The target is a bacterial carboxymuconolactone decarboxylase-like domain-containing protein.

Target sequence: MARLCAVNLQRETPMSDLPQPDASLFGDIAPKFAQLTDEVLFADLWQRPALSPRERSLVTVAALVALYRPQQLPFHLSRALDNGLRHDELAEAIAHLAFYAGWPCAASALPLLRAATASAA

Starting nanobody, numbered sequentially along the chain: EVQLVESGGGLVQAGGSLRLSCAASGSGYRLWNPRWYRQAPGKQRELVASISESGTGKYVDSVKGRFTISRDNAENTLYLQMNSLKPEDTAVYYCWDLSGPFGGGEYWGQGTQVTVSS

Predicted structure:
Amino acid sequence: MARLCAVNLQRETPMSDLPQPDASLFGDIAPKFAQLTDEVLFADLWQRPALSPRERSLVTVAALVALYRPQQLPFHLSRALDNGLRHDELAEAIAHLAFYAGWPCAASALPLLRAATASAA
Amino acid sequence: EVQLVESGGGLVQAGGSLRLSCAASGSGYRLWNPRWYRQAPGKQRELVASISESGTGKYVDSVKGRFTISRDNAENTLYLQMNSLKPEDTAVYYCWDLSGPFGGGEYWGQGTQVTVSS
């Protein structure tokens, strides 16, 4: 059910009734960061119709490749495949980015694409 | 810490139906990009179904039209509705997810047995 609303509530709310921090978003150590990630990034921005989920995934993967963010690429490559991007399209995008963002970041992304594709097979 | 837990498996006659469920145990974890896999005796684990963020399912050809993947975000639960079951569907069914958008590894459930008798 929805999180407890603080409107007109006293501090007597038992701690066991509060939502547990989402550790996958670092909610245990950075609760505001986790809240913004969940409520603004994924629940709002990713849901906006101006770009499809497929298009948002392509933009996101491109940014993570170009900025050399390999720790976040596995999740977003898997998500991109689920949102309708094919392996060959992602490989093409990575090759394209090598010419604009540099060869090493593109080359570093390819083993992660291989791994994401193997999991999907 | 986080464990995916499957339930709903069992023995069923050919042509029957089962509904599998997968929920995450552990503090604060939610399913991100969950999928169903299966492993028949003596075979490699294979993808059965995946689900996009918008709720669109994809399926291996052998189950298209018979199986439906779905999720309930409020209950943080993944489902697999299996209709028109065949003996070839006999396998251990596994839930899978990647740990969040910030890195980590894969989470696998312990599996639930589905046995379809002819």
């Amino acid at each position: 059910m929805a999180r407890l609303c603080a409107v007109n509530l006293q501090r007597e709310t038992p701690m066991s009734d509060l939502p547990q921090p989402d550790a996958s978003l670092f909610g245990d150590i950075a609760p505001k960061f986790a809240q913004l990630t969940d409520e603004v990034l994924f629940a709002d921005l990713w849901q906006r119709p101006a770009l499809s989920p497929r298009e948002r995934s392509l933009v996101t993967v491109a940014a993570l490749v170009a900025l050399y963010r390999p720790q976040q690429l596995p999740f977003h490559l898997s998500r991109a495949l689920d949102n309708g991007l094919r392996h060959d399209e992602l490989a093409e995008a990575i090759a394209h980015l090598a010419f604009y963002a540099g060869w090493p970041c593109a080359a570093s992304a390819l083993p992660l694409l291989r791994a994401a594709t193997a999991s999907a097979a | 810490e986080v464990q995916l837990v499957e339930s709903g498996g069992g023995l069923v006659q050919a042509g029957g139906s089962l509904r599998l469920s997968c929920a995450a145990s552990g503090s604060g974890y939610r399913l991100w990009n969950p999928r169903w896999y299966r492993q028949a005796p003596g075979k490699q684990r294979e993808l059965v179904a995946s689900i996009s963020e918008s709720g669109t399912g994809k399926y291996v050809d052998s189950v298209k039209g018979r199986f439906t993947i779905s999720r309930d975000n409020a209950e943080n639960t993944l489902y697999l509705q299996m209709n028109s079951l065949k003996p070839e569907d006999t396998a251990v069914y596994y839930c899978w997810d990647l740990s969040g958008p910030f890195g980590g590894g894969e989470y696998w459930g312990q599996g639930t047995q589905v046995t379809v008798s002819s």

Nothing here has been measured: all structures and all effects on binding are a model's predictions.

Problem 1. With the starting nanobody as the reference, what follows from changing its tyrosine 29 to tryptophan and tryptophan 32 to alanine, both in CDR1?

Solution. Predicted affinity falls sharply. In the reference, Tyr29 rests on target Ser24, while Trp32 hydrogen-bonds to that serine and lies against target Leu25, Phe42 and Phe75. The variant cannot be placed reliably. Alanine probably leaves this hydrophobic patch uncovered, though the step does not separate the two replacements.

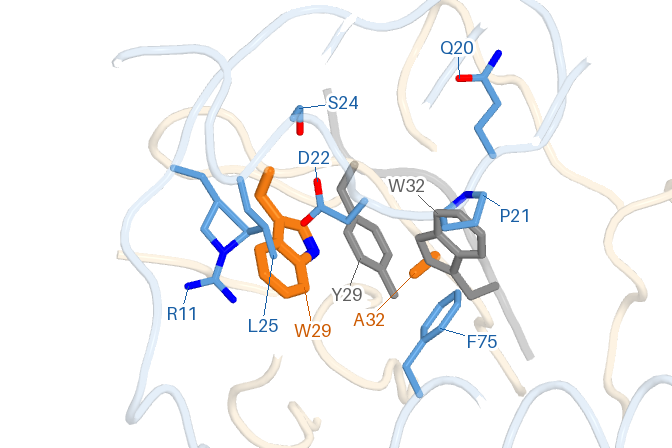
Tyrosine 29 to tryptophan and tryptophan 32 to alanine near target Ser24, Leu25 and Phe75, with old side chains gray, new ones orange and target residues blue. In every panel, a dashed line is a polar contact in that particular model; a bond that most other predictions lack is treated as absent in the text.

Problem 2. How does the nanobody respond to changing glycine 100 to glutamate in CDR3?

Solution. It ranks about level with the reference, which stays. Gly100 only grazes target Ser24 and Phe75, whereas glutamate settles against Ser24. Binder Asn33 and Glu53 gain contacts with target Phe75 and Asn83, respectively, but binder Arg30 loses its salt bridge to target Asp22, and binder Ser27 no longer rests on target Gln20. These shifts may cancel out.

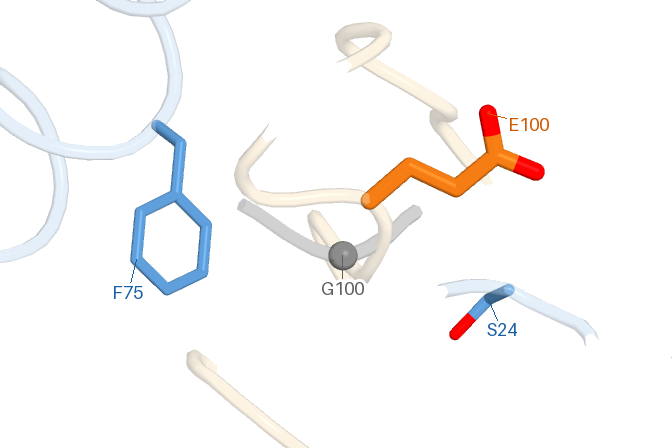
Glycine 100 to glutamate, with target Ser24 and Phe75.

Problem 3. What is the effect of arginine 35 to tyrosine in CDR1 together with proline 101 to threonine in CDR3?

Solution. The pair underperforms badly in silico. Binder Arg35 forms a salt bridge with target Asp82 and a hydrogen bond with target Ser78, while binder Pro101 shares Trp32's patch of target Leu25, Phe42 and Phe75. No dependable binding geometry emerges for the variant. Tyrosine removes a complementary charge and threonine makes a nonpolar contact more polar, so either could be responsible.

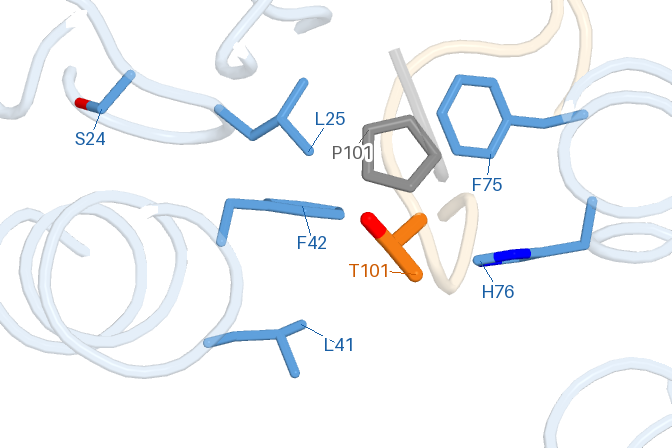
Proline 101 to threonine, with target Leu25, Phe42 and Phe75.

Problem 4. What happens on changing the nanobody's phenylalanine 102 to glutamate in CDR3?

Solution. The variant scores below the reference. The Phe102 ring nestles among target Leu25, Phe26, Phe33 and Thr37, and with glutamate the complex becomes uncertain. A carboxylate entering this largely nonpolar site would likely shed water without finding a compensating charge.

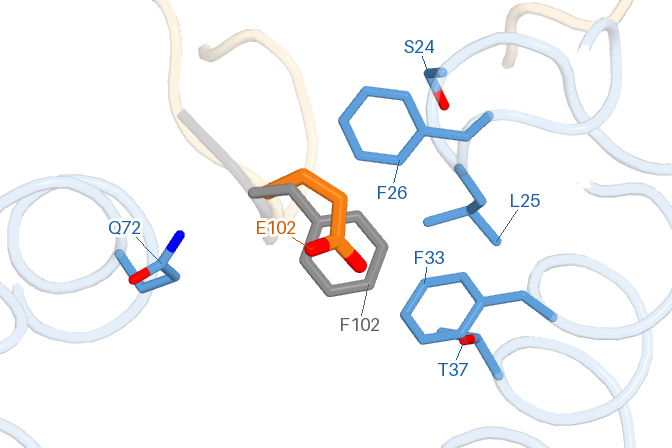
Phenylalanine 102 to glutamate, with target Leu25, Phe26, Phe33 and Thr37.

Problem 5. How do glycine 28 to leucine and arginine 35 to tryptophan, both in CDR1, fare together?

Solution. They are expected to hurt binding severely. Binder Gly28 skims the target loop from Gln20 to Ala23, and the variant has no trustworthy placement. Leucine may crowd that loop or restrict the binder's backbone, while tryptophan cannot replace the salt bridge to target Asp82. Their separate effects are unknown.

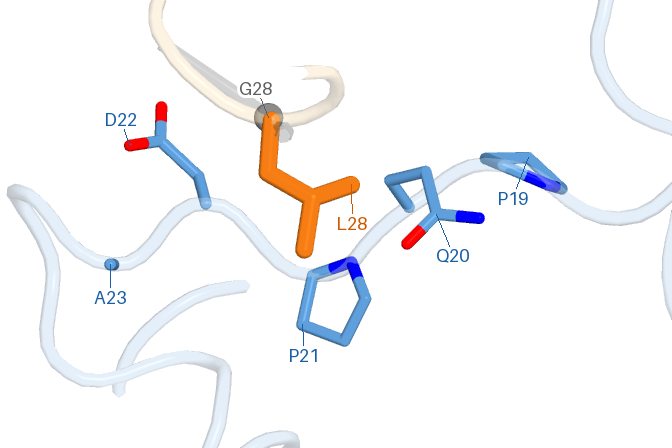
Glycine 28 to leucine, overlaid on the earlier pose beside target Gln20, Pro21, Asp22 and Ala23.

Problem 6. What does serine 52 to threonine do in CDR2?

Solution. Predicted affinity is essentially unchanged, and the reference is kept. Binder Ser52 sits at the fringe of target Asp82 and Asn83, and threonine just brushes Asp82. Binder Ser27 no longer rests on target Gln20, at no evident cost. Position 52 seems to have room for an extra methyl group but little use for it.

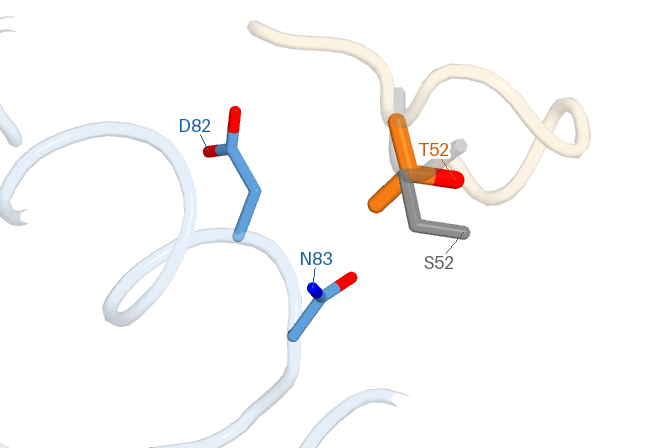
Serine 52 to threonine, with target Asp82 and Asn83.

Problem 7. How does tryptophan 32 to phenylalanine in CDR1 compare with the reference?

Solution. It ranks far worse, and the model finds no convincing complex. Phenylalanine is still aromatic, but it offers less surface to target Leu25, Phe42 and Phe75 and lacks a ring NH to hydrogen-bond with target Ser24. This lone replacement suggests that the site needs the size or shape of tryptophan, and possibly its hydrogen bond.

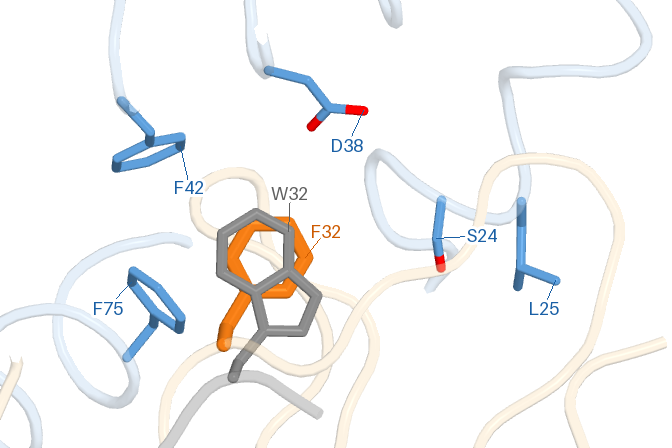
Tryptophan 32 to phenylalanine, with target Ser24, Leu25, Phe42 and Phe75.

Problem 8. What comes of changing glycine 104 to arginine in CDR3?

Solution. Predicted affinity rises sharply, and this variant becomes the reference. Neither glycine nor arginine makes a persistent contact with the target here, so direct contacts do not explain the result. Elsewhere, binder Asn33 now leans on target Phe75 and hydrogen-bonds to its backbone, and binder Glu53 gains a backbone hydrogen bond with target Asn83. Replacing a flexible glycine may steady the loop, but that is conjecture.

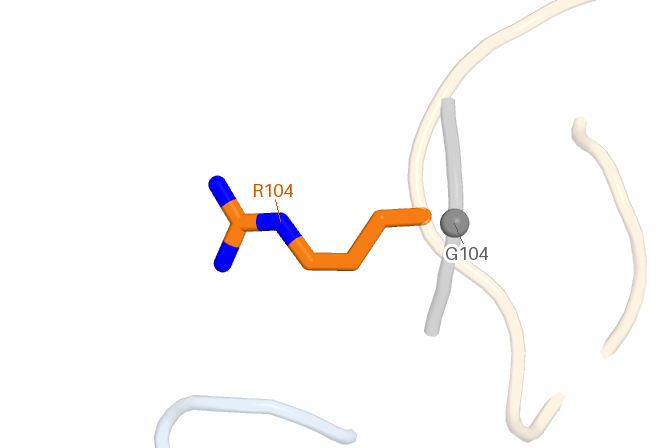
Glycine 104 to arginine, with no target residue near enough to be drawn.

Problem 9. With Arg104 in place, what follows from arginine 35 to tyrosine in CDR1 plus serine 52 to asparagine in CDR2?

Solution. The variant scores far below the reference, and its position on the target is unresolved. Binder Arg35 now engages target Ala120 and the Ser119 backbone as well as Ser78 and Asp82, while binder Ser52 remains peripheral. Three pairs that put an aromatic ring at position 35 have all ranked far worse. That points to the arginine, although none tests it alone.

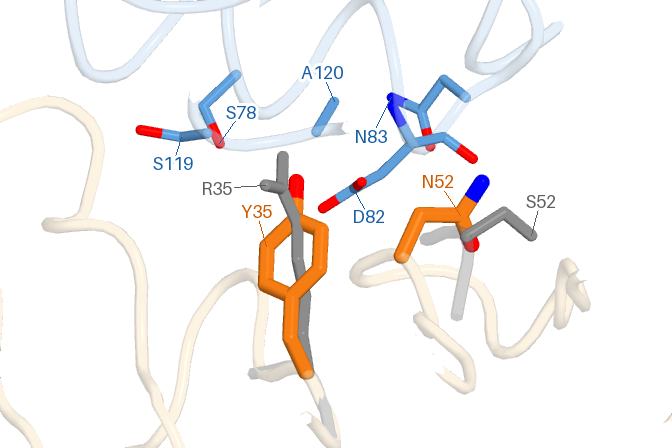
Arginine 35 to tyrosine and serine 52 to asparagine, overlaid on the earlier pose with target Ser78, Asp82, Asn83, Ser119 and Ala120.

Problem 10. How does the nanobody fare with serine 27 to tyrosine in CDR1?

Solution. It underperforms the reference in silico. Ser27 makes only glancing contact with target Gln20 and Pro21, whereas tyrosine lies against target Ala23. Binder Arg35 gains a hydrogen bond to the target's Ser78 backbone, but binder Glu53 loses its hydrogen bonds with target Gln47 and Asn83. The bulky ring may shift the nanobody enough to cost more than it adds.

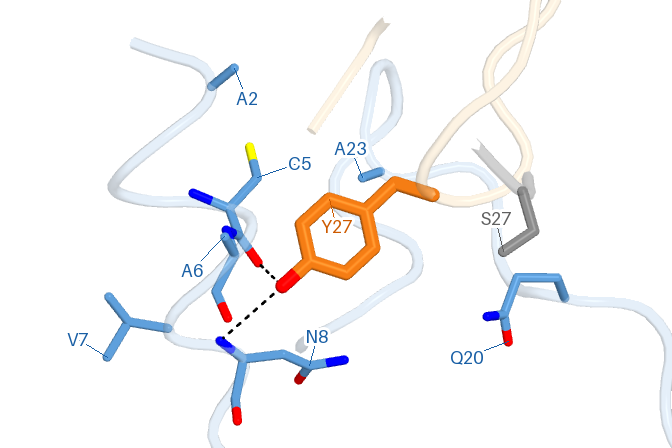
Serine 27 to tyrosine near target Gln20 and Ala23, with the old binder overlaid on the new pose.

Problem 11. What results from serine 27 to aspartate in CDR1 combined with leucine 98 to arginine in CDR3?

Solution. The pair outperforms the reference in silico, and both replacements are carried forward. Binder Asp27 forms a backbone-to-backbone hydrogen bond with target Ala23. Binder Leu98 simply rests on target Phe75, whereas Arg98 lies along Pro74 and Phe75 and hydrogen-bonds to Ser78 and the Pro74 backbone. Arginine plausibly suits this spot because it has both a nonpolar stem and a polar tip.

Binder Arg104 also reaches target Gln71, binder Asn33 trades its contacts with target Phe75 for a hydrogen bond to Arg79, and binder Trp32 loses its bond to target Ser24. This step alone cannot divide the credit.

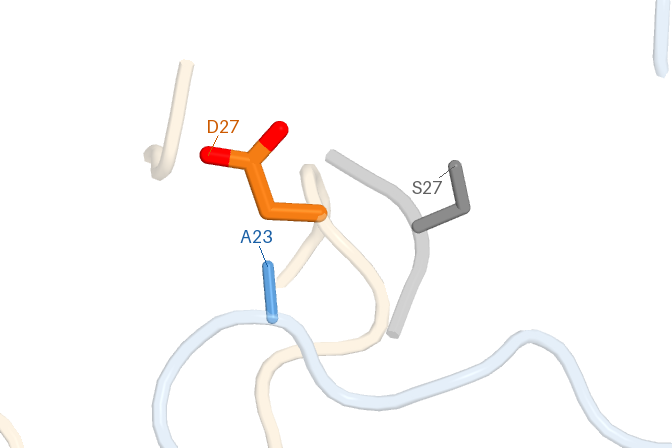
Serine 27 to aspartate beside target Ala23, with the old binder overlaid on the new pose.

Problem 12. What is the effect of proline 101 to tyrosine in CDR3?

Solution. Predicted affinity falls steeply, and no reliable arrangement of the two proteins is found. The compact binder Pro101 fits against target Leu25, Phe42 and Phe75. Tyrosine may be too large for that space, and it also gives up proline's restraint on the loop. A hydrophobic patch does not necessarily welcome a bigger ring.

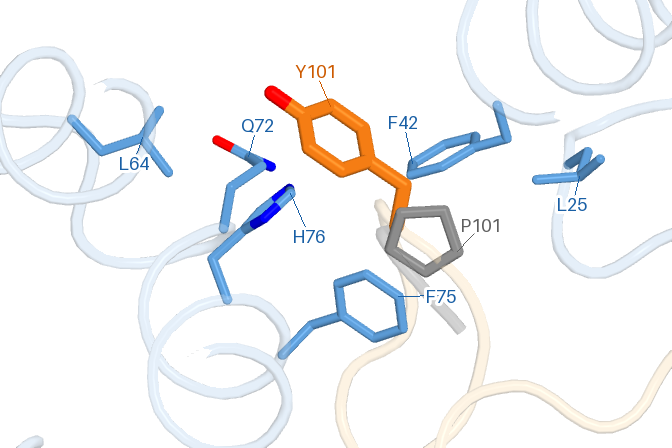
Proline 101 to tyrosine, overlaid on the earlier pose with target Leu25, Phe42 and Phe75.

Problem 13. Where does glycine 100 to aspartate in CDR3 leave the design?

Solution. It ranks worse than the reference. Aspartate only brushes target Ser24 and Phe75, adding little to glycine's faint contact. Meanwhile, binder Arg98 loses its hydrogen bond to the target's Pro74 backbone, and binder Arg104 loses its bond to target Gln71. Glutamate was neutral in step 2, before either arginine was present, so the cost may reflect aspartate's shorter reach or a disturbance of the newer contacts.

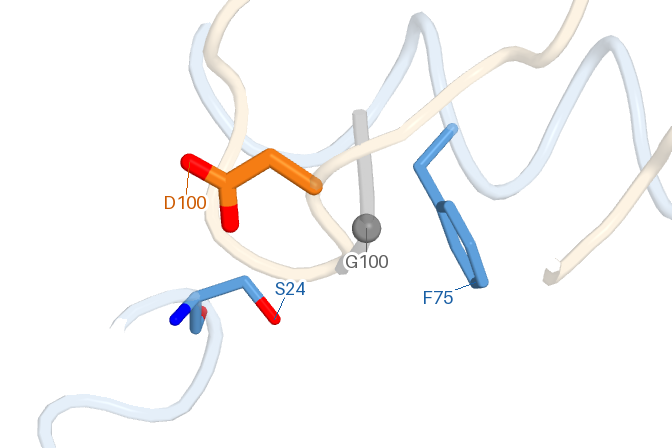
Glycine 100 to aspartate, with target Ser24 and Phe75.

Problem 14. What about glycine 103 to aspartate, further along CDR3?

Solution. This replacement is expected to hurt binding. Glycine and aspartate alike merely skirt target Gln71, but binder Arg98 again loses its hydrogen bond to the target's Pro74 backbone. The effect is probably indirect, through the loop's shape or charge.

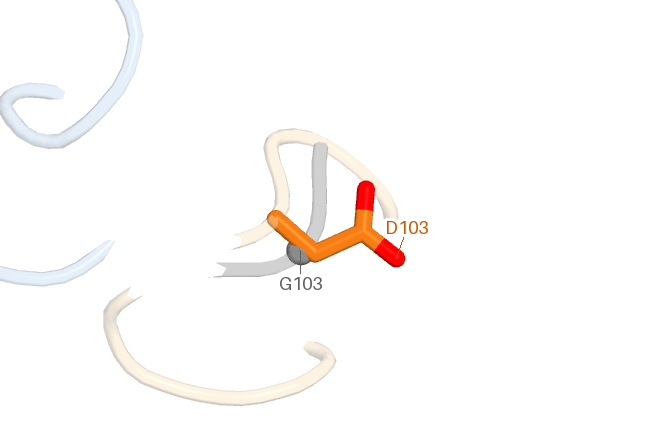
Glycine 103 to aspartate, with no target residue near enough to be drawn.

Problem 15. What does tyrosine 29 to arginine do in CDR1?

Solution. The variant scores below the reference. Binder Tyr29 rests on target Ser24, whereas arginine only grazes target Gln20. Binder Arg30 regains a salt bridge to target Asp22, but binder Asn33 shifts from target Arg79 toward Phe75 and Ser78, and binder Glu53 loses its hydrogen bond to target Gln47. The tyrosine ring may help seat CDR1 in a way the extra salt bridge cannot make up for.

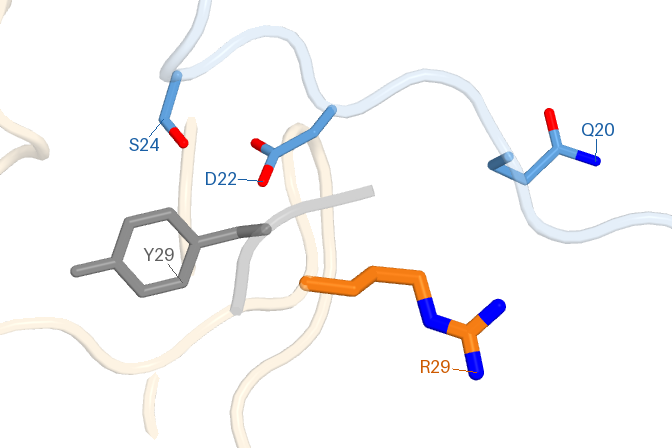
Tyrosine 29 to arginine, with target Gln20, Asp22 and Ser24.

Problem 16. How does arginine 30 to threonine in CDR1 turn out?

Solution. It underperforms by a wide margin in silico, leaving the binding mode uncertain. Binder Arg30 forms a salt bridge with target Asp38. Short, uncharged threonine cannot reproduce it, which suggests that this charge pair is an important anchor.

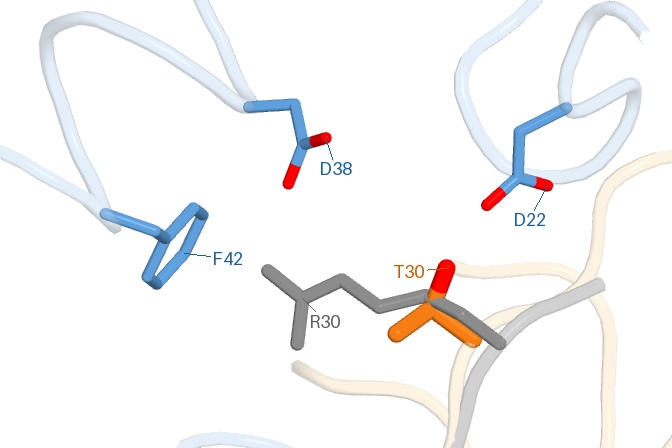
Arginine 30 to threonine, overlaid on the earlier pose with target Asp22, Asp38 and Phe42.

Problem 17. What happens with arginine 98 to alanine and proline 101 to glutamate together in CDR3?

Solution. The variant ranks far worse, and the nanobody adopts a different pose. Binder Ala98 keeps none of arginine's contacts with target Pro74, Phe75 and Ser78, and only brushes target Leu25. Binder Glu101 still lies against target Phe75 but loses Leu25 and Phe42. Both lost hydrogen bonds and a charge on the hydrophobic patch could contribute.

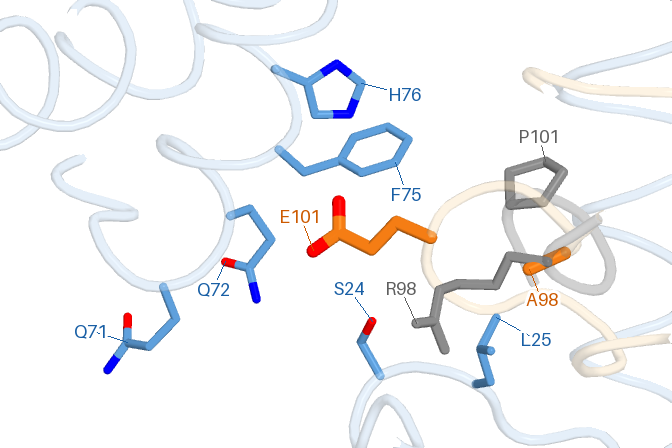
Arginine 98 to alanine and proline 101 to glutamate near target Leu25 and Phe75, with the old binder overlaid on the new pose.

Problem 18. What does arginine 98 to alanine do on its own?

Solution. Predicted affinity falls, though less than in step 17, implying that Glu101 adds its own penalty there. Binder Ala98 still touches target Phe75 but loses the hydrogen bonds to target Ser78 and the Pro74 backbone, and binder Arg104 lets go of target Gln71. New hydrogen bonds from binder Asn33 and Arg35 apparently do not compensate. This supports a role for Arg98 in the gain of step 11, while Asp27's share remains unknown.

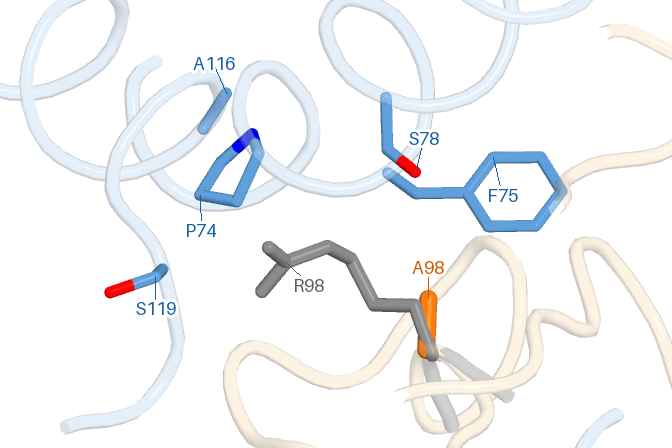
Arginine 98 to alanine, with target Pro74, Phe75 and Ser78.

Problem 19. How does glutamate 53 to aspartate in CDR2 compare with the reference?

Solution. It scores above the reference and is kept. Like glutamate, aspartate forms a salt bridge with target Arg79, touches target Pro53 and makes a backbone hydrogen bond with target Asn83. It gives up the bond to target Gln47 but nestles against Asn83 and adds a hydrogen bond there. The shorter acid seems to fit this site more closely. The gain comes even though binder Arg104 loses its bond to target Gln71.

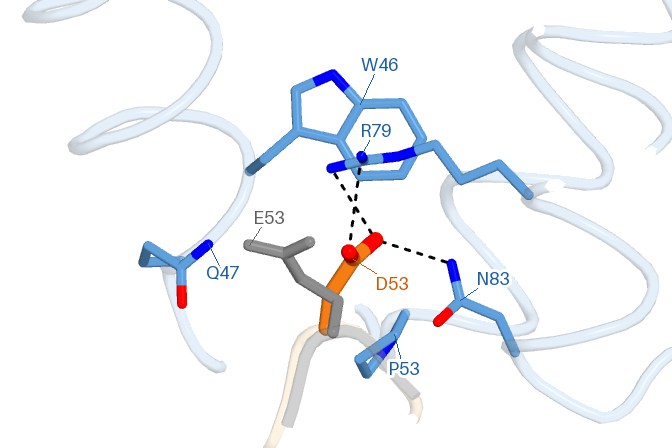
Glutamate 53 to aspartate, with target Gln47, Pro53, Arg79 and Asn83.

The best design overall carries serine 27 to aspartate, glutamate 53 to aspartate, leucine 98 to arginine and glycine 104 to arginine. It ranks far better than the starting nanobody, and its interface is predicted with confidence.

Final sequence: EVQLVESGGGLVQAGGSLRLSCAASGDGYRLWNPRWYRQAPGKQRELVASISDSGTGKYVDSVKGRFTISRDNAENTLYLQMNSLKPEDTAVYYCWDRSGPFGRGEYWGQGTQVTVSS

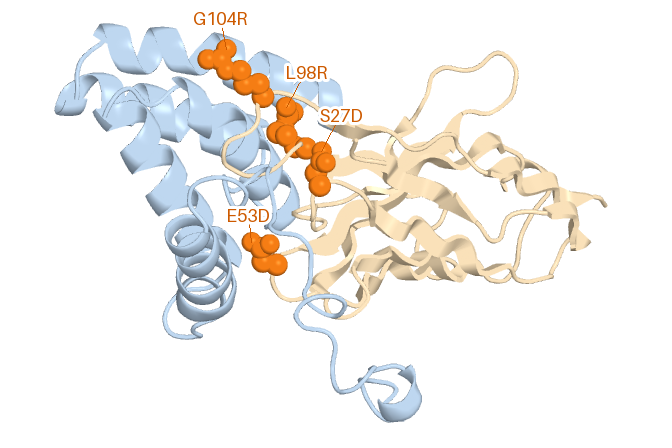
The whole final complex, with the target pale blue, the binder pale orange and the side chains that differ from the start as orange spheres.

For this target, the predictions favor a closely fitted hydrophobic core. Binder Trp32 and compact Pro101 cover target Leu25, Phe42 and Phe75, while binder Phe102 supplies a nonpolar ring for target Leu25, Phe26, Phe33 and Thr37. Binder Tyr29 rests on target Ser24 nearby.

Around that core, they favor matched charges and hydrogen bonds: binder Arg30 for target Asp38, a short acid at binder position 53 for target Arg79 and Asn83, and binder Arg98 for target Pro74, Phe75 and Ser78. Binder Arg35, facing target Asp82, also looks worth keeping, though it is never replaced alone. Arg104 is favored for reasons the contacts leave unclear, and Asp27 is supported only as part of a pair.

The predictions argue against shrinking binder Trp32, enlarging Pro101, putting acids at positions 101 or 102, or removing the interface arginines. They also disfavor tyrosine at binder position 27, arginine at 29, and aspartate in place of Gly100 or Gly103.